Minibinder variants against an actinomycete integrase domain

An arginine on one of the target's helices stood out at this site, with two binder phenylalanines against it and binder glutamates pairing with its charge. The target was an integrase catalytic domain-containing protein from Actinomycetes, and the binder was a 68-residue miniprotein.

Target sequence: MCRCLTVSPSGYYDWRARPISATARRRRDLAFKIRFYFADSDGTYGYRRIAAELARAGEAVHPDTVRSIMRAEGLVAAQPRLRVRTTIPADDADGRPDLVERDFTAAQPGYKWVGDITYIRTLEGFCYLATVLDCCTKRAVGYAIDDHMRTGLICRAIDMAVRNCEYVRGATIFHSDHGSQYMSKEFTELLESYDIRLSVGRTGLCWDNAWAESFNATLKNERVHRVIYRTKDEAVRDIVRWIELRYNQKRLHSSLGYRTPNEIEAEYRESRQVA

Starting binder: MRQKKVIVTITPKDDGEMLVVFEFFDEEGLFEEEEAVHLDYNELGLRPLQRVIDYFRRKGEEVEIIRR

Modelled complex:
Amino acid sequence: MCRCLTVSPSGYYDWRARPISATARRRRDLAFKIRFYFADSDGTYGYRRIAAELARAGEAVHPDTVRSIMRAEGLVAAQPRLRVRTTIPADDADGRPDLVERDFTAAQPGYKWVGDITYIRTLEGFCYLATVLDCCTKRAVGYAIDDHMRTGLICRAIDMAVRNCEYVRGATIFHSDHGSQYMSKEFTELLESYDIRLSVGRTGLCWDNAWAESFNATLKNERVHRVIYRTKDEAVRDIVRWIELRYNQKRLHSSLGYRTPNEIEAEYRESRQVA
Amino acid sequence: MRQKKVIVTITPKDDGEMLVVFEFFDEEGLFEEEEAVHLDYNELGLRPLQRVIDYFRRKGEEVEIIRR
């Protein structure tokens, strides 16, 4: 379809809609695309991720231009709640130097998993979400949601990760900061049955230097805190779809070179087929 | 035995994309909600869709898939 705003010599609309410069026209065209990607991200993308989407579509745009347009359009991304100065990734003692020097997971999904549990508020009370996250791909490879925090919850998340992800028996590490469920005999015996090595403590996680992108904070800021769940079933259905169809499938991560977790996993699969 | 139901309708769109619509029904067959997502119609997009379907089935929901 040709553009309906092509200038016509026919008159009086021309004087009212004065010719705009090539720069102003490009800015207006970019604003339409930026609004599209902002809406497509459910209002969660800031200017860097939108610039990355534009680049992936073949549009070379400096991130500062995207930021300027977003400010002019009043587009404000939902973001994790951060103390900006407490995110000191380069100087943080908890993991950044270790991750740079520990180049052990760069090319291998299924090598190191991290678990956590969080709760989700509904009008019927709380649900509890247990997740298993892959440190290489940042994919949520296992998850389970229930109305209580029994050890069976984290066991189901591990069972799912084992079903859905290639891991390495005897080498894969599951790490958790703390929690009685992760220390239980039931859980430790499950990991032993899968030949997965348990790591527990407050050591640096592969996400520590990028905690703003931590899965639970992302889930809360980008989805859960922006909706009201009337029932526990609504929360479960929404979170399962958000995890698989938004977070794993569509969310760009700067630490992945602005690729998605599923893209990283697919690239790994393809590289193994060639090799 | 009463169980919740999900209808998943997959409609191919342009050049390797699909529209996926989830429709949720209660145990009595009354409509509760719907949501839609665009996915690549290839292995990369079908795997996460299958994981969502598998989750609902393991939770005890009846899942019907309609391909348009």

That arginine, Arg237, shared its helix with Val240, Arg241, Glu244 and Leu245, and the binder covered them with its own helix and neighbouring strands. All structures and binding effects here were computed rather than measured, so they may be mistaken. Each variant carried one mutation and was compared with its parent, the best design up to that point.

Arg51Trp, in the binder's helix, made predicted affinity fall sharply. The arginine had formed salt bridges with target Glu244 and Glu265, despite lying near the positive charge of target Arg139. The variant could not be placed reliably on the target. A bulky, neutral indole cannot replace those ion pairs, which probably contributed to the loss.

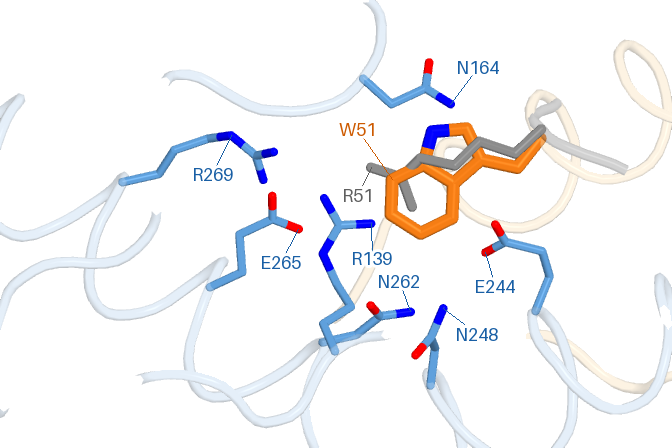
Arg51Trp overlaid on the parent's pose, with the old side chain gray, the new one orange, and target residues including Arg139, Glu244 and Glu265 blue. Each close-up shows one of several predicted models, with close polar atoms joined by dashes; the text follows the consensus of the predictions, so the two can differ.

With Pro48Tyr, predicted affinity also fell far below the parent's. The proline, about a turn earlier in the same helix, had rested against target Glu244 and Gln249. No dependable binding arrangement emerged for the tyrosine variant, perhaps because a place that suited proline's compact ring had no room for a large aromatic group.

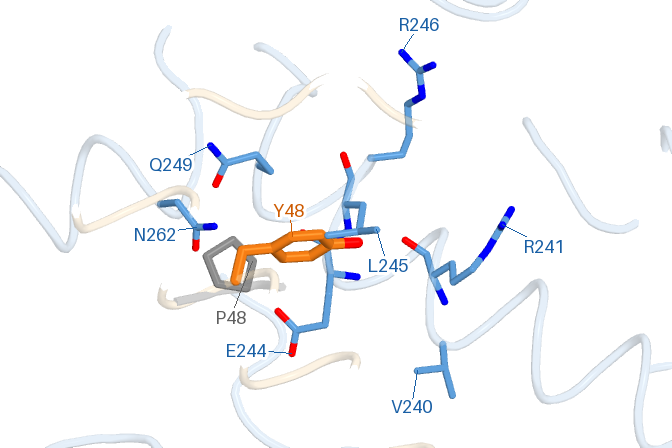
Pro48Tyr overlaid on the parent's pose, near target Glu244, Leu245 and Gln249.

Arg58Leu raised predicted affinity greatly and became the parent. Toward the end of the binder's helix, the arginine had pressed against target Arg163, putting positive charges side by side. Leucine made no lasting contact with the target, so the gain plausibly came from relieving that repulsion. Its neighbours adjusted too. Binder Tyr55 gained packing against target Met160, while binder Lys59 left target Asp233 and Val236 to hydrogen-bond with the backbone of target Ile145.

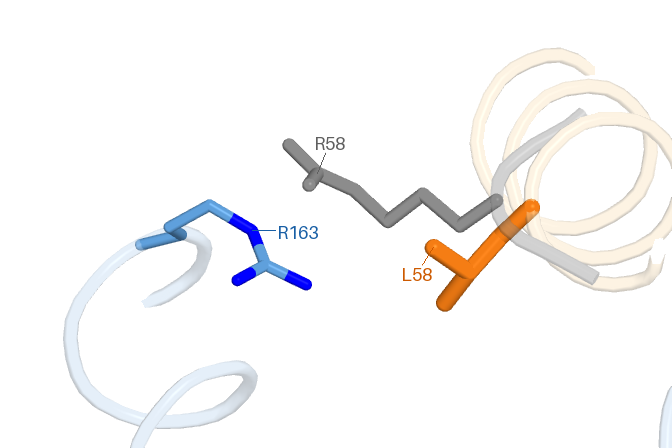
Arg58Leu beside target Arg163.

Predicted affinity rose with Lys59Glu, which was carried forward alongside Leu58. At this helix position, the lysine's hydrogen bond to the target's Ile145 backbone gave way to a salt bridge between the glutamate and target Arg156. Together with the previous variant, this suggested that positive side chains were a poor match for the target helix bearing Arg156 and Arg163.

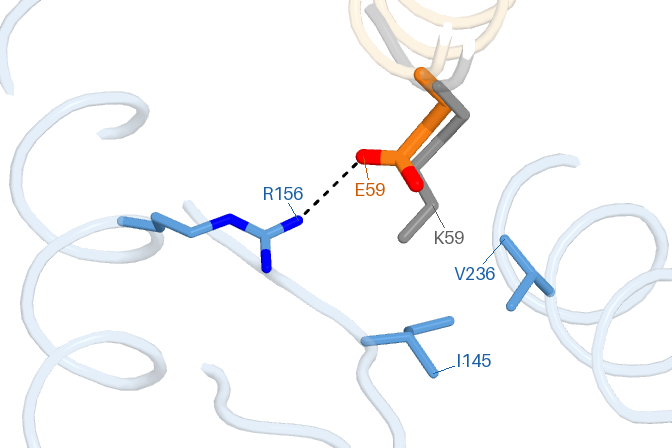
Lys59Glu with target Ile145, Arg156 and Val236.

Glu61Asp left predicted affinity about level, and the parent was retained. From the loop after the binder's helix, the glutamate had reached target Arg237 to make a salt bridge. Aspartate has the same charge but is one carbon shorter, and it held no consistent contact. That ion pair therefore seemed to contribute little.

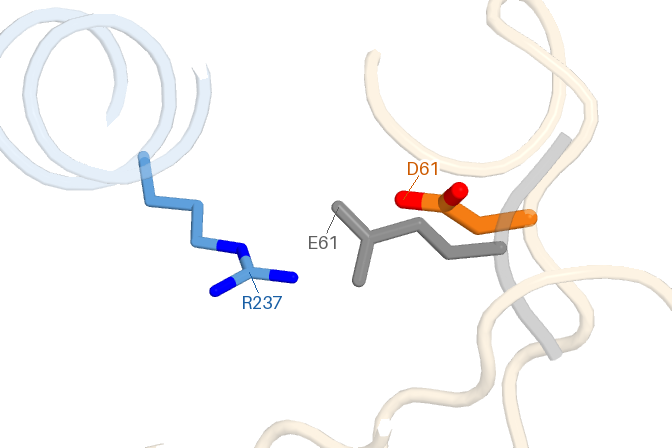
Glu61Asp near target Arg237.

Leu44Gln made no appreciable difference to predicted affinity and was not kept. Near the start of the binder's helix, leucine had lain against target Asn262 and Glu263. Glutamine exchanged that packing for a hydrogen bond to the Asn262 backbone, and binder Tyr55 picked up contact with target Ala144. The hydrogen bond from the backbone of position 44 to target Gln249 persisted, which may explain why either side chain served.

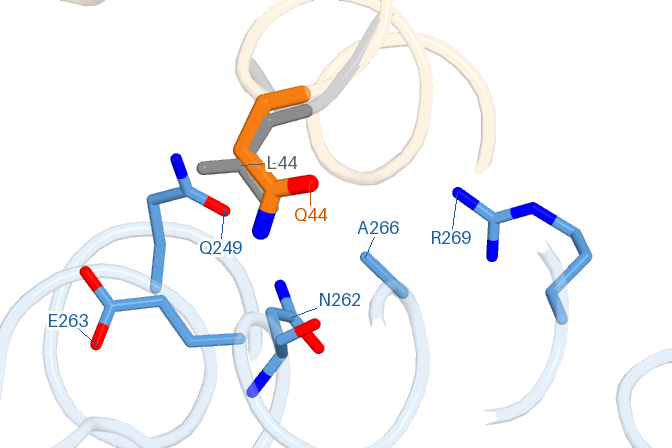
Leu44Gln among target Gln249, Asn262 and Glu263.

Pro48Phe brought a steep fall in predicted affinity. Where the parent's proline had fitted against target Glu244 and Gln249, the phenylalanine variant had no trustworthy placement. Phenylalanine lacks tyrosine's hydroxyl, so that group was unlikely to explain the earlier result at this position. Aromatic bulk or the loss of proline itself remained possible causes.

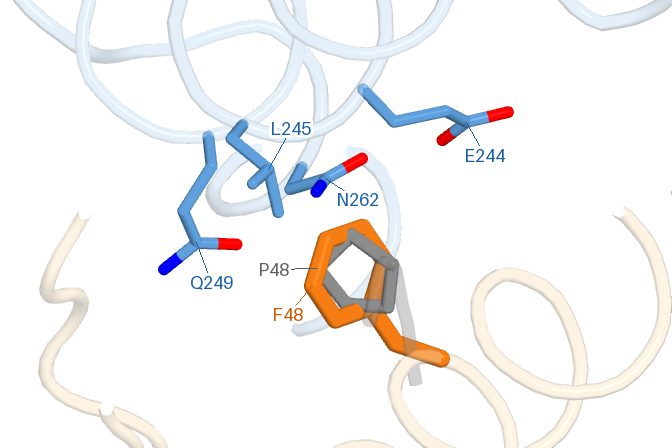
Pro48Phe with target Glu244, Leu245, Gln249 and Asn262.

For Phe56Gln, predicted affinity fell heavily. The phenylalanine had extended from the binder's helix onto target Arg237 and Val240, whereas glutamine found no stable partner. Binder Arg47 also lost its packing against target Arg269. An aromatic ring offers a broad nonpolar face to a valine and to the long side chain of an arginine, and a flexible polar amide apparently could not substitute.

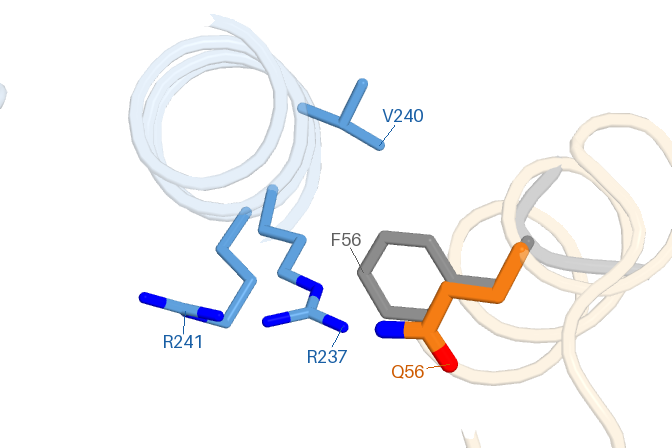
Phe56Gln facing target Arg237, Val240 and Arg241.

Glu33Lys produced a rise in predicted affinity and joined Leu58 and Glu59 in the parent. On the binder's third strand, the glutamate had by then only grazed target Arg237 and Arg241. Lysine formed a salt bridge with target Glu234, which had been an unfavourable neighbour for Glu33 in the starting design. The backbones of binder Lys5 and Phe25 also gained hydrogen bonds to target Arg237, and binder Lys4 settled against target Asp233. The better charge match may have helped this whole region sit closer.

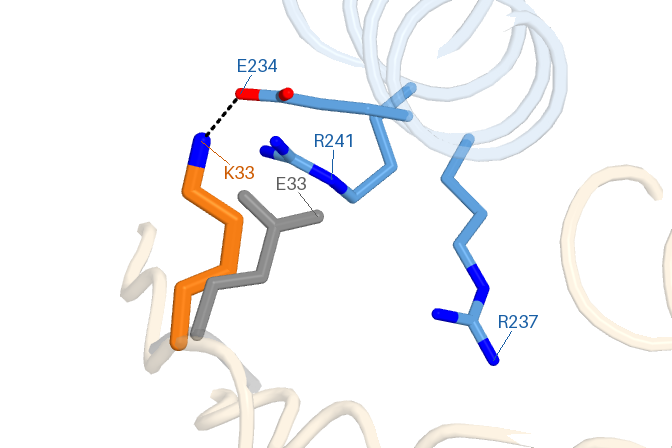
Glu33Lys with target Glu234, Arg237 and Arg241.

Phe24Ile lowered predicted affinity by a wide margin. The ring, on the binder's second strand, had lain against target Arg237 and Arg241, and the modelled complex became uncertain without it. Isoleucine is also hydrophobic, but shorter and branched. The position seemed to need the reach or flat face of an aromatic group, which can interact favourably with arginine.

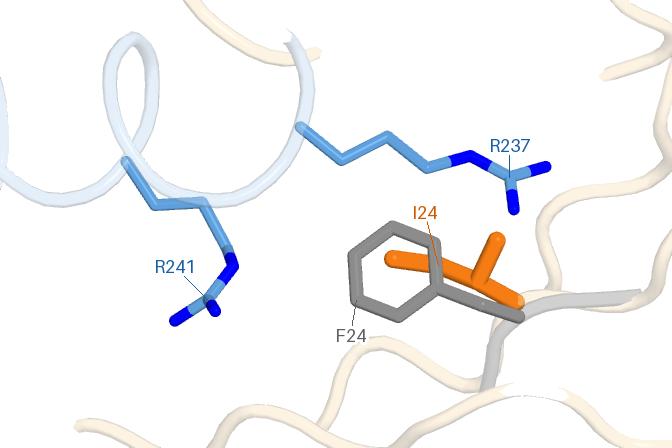
Phe24Ile overlaid on the parent's pose, beside target Arg237 and Arg241.

Predicted affinity dropped sharply with Arg51Glu. In this parent, the binder's arginine had touched target Asn164 and formed a salt bridge with target Glu244. A negative charge might have suited nearby target Arg139, but the variant yielded no reliable complex. Replacing attraction to Glu244 with repulsion probably outweighed any such benefit.

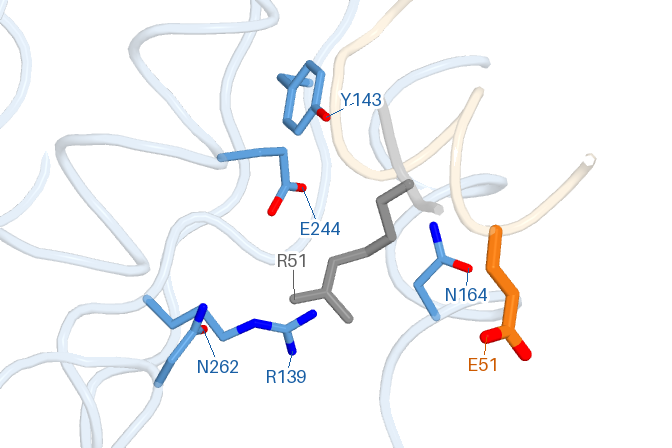
Arg51Glu overlaid on the parent's pose, near target Arg139, Asn164 and Glu244.

Arg51Asp likewise caused a large fall in predicted affinity. The shorter acid also removed the positive partner of target Glu244, and the binder's placement was again unresolved. Since neutral tryptophan had fared badly too, the simplest shared explanation was the loss of arginine's long, positively charged side chain.

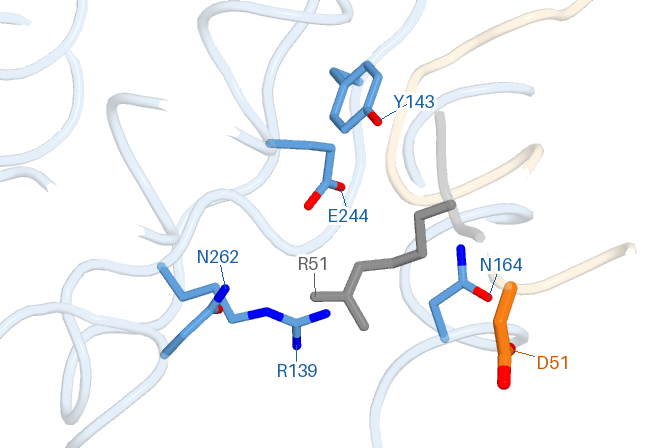
Arg51Asp overlaid on the parent's pose, with target Arg139, Asn164 and Glu244.

With Asp40Lys, predicted affinity held roughly steady, and the parent stayed as it was. The aspartate, on the binder's third strand, had only brushed target Gln249, and lysine made no persistent contact. Tolerance of a full charge reversal was consistent with a position at the margin of the interface.

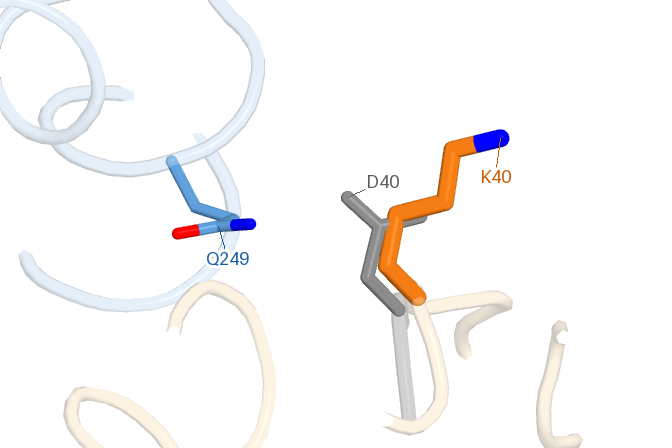
Asp40Lys near target Gln249.

Phe56Glu sent predicted affinity far below that of the parent. The glutamate still touched target Arg237 and formed salt bridges with both it and Arg241, but the ring's contact with target Val240 was gone. Binder Lys4 lost its hold on target Asp233, and binder Lys5 its backbone hydrogen bond to Arg237. Although binder Val37 gained contact with target Lys250, binder Lys33 and Glu59 ended up near like charges, target Arg241 and Asp233 respectively. As with glutamine, losing aromatic packing was the likely cost, and new ion pairs did not repay it.

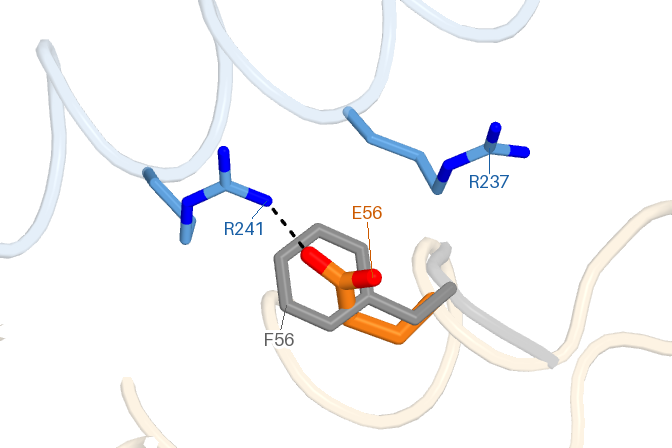
Phe56Glu with target Arg237 and Arg241, the parent overlaid on the variant's pose.

Pro48Val cut predicted affinity severely. Valine kept the proline's contact with target Gln249 but leaned on Leu245 instead of Glu244. Binder Glu35 lost its salt bridge to target Arg241, and binder Leu44 its packing against target Glu263. Because even this modest side chain fared poorly, aromatic bulk could not explain every result here. Proline's particular shape or its constraint on the backbone probably helped seat the helix.

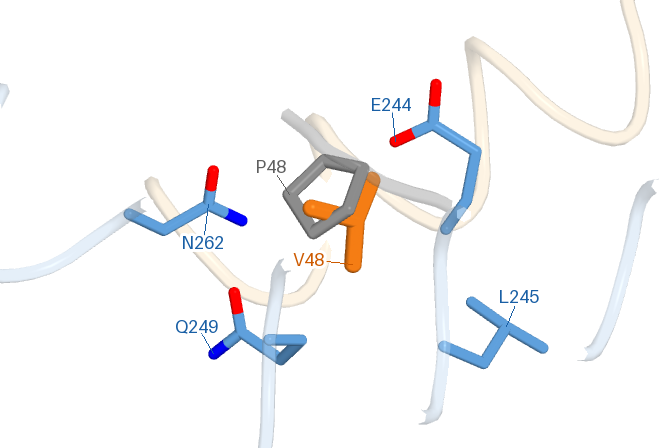
Pro48Val among target Glu244, Leu245, Gln249 and Asn262.

The best design overall was Glu33Lys + Arg58Leu + Lys59Glu, with a confidently modelled interface and predicted affinity far above that of the starting binder.

Final binder: MRQKKVIVTITPKDDGEMLVVFEFFDEEGLFEKEEAVHLDYNELGLRPLQRVIDYFRLEGEEVEIIRR

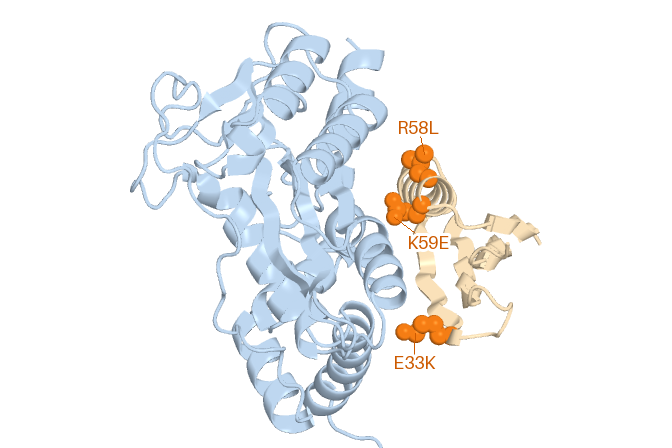
The final complex, with the target pale blue, the binder pale orange, and the side chains of Glu33Lys + Arg58Leu + Lys59Glu as orange spheres.

The predictions favoured a binder that fitted closely along the target helix from Arg237 to Leu245. Its key positions were aromatic Phe24 against target Arg237 and Arg241, aromatic Phe56 against target Arg237 and Val240, compact Pro48 against target Glu244 and Gln249, and positive Arg51 paired with that same glutamate. Binder Phe22, Val52 and Tyr55 added packing, although no variant tested them.

Around this core, the predictions favoured matching the local charge: a positive side chain at binder position 33 for target Glu234, a negative one at 59 for target Arg156, and an uncharged one at 58 near target Arg163. Binder positions 40, 44 and 61 each tolerated the one substitution tried. The changes to avoid were replacing Pro48, removing or reversing the charge of Arg51, and giving up the ring at 24 or 56, even in exchange for another hydrophobic side chain or new salt bridges.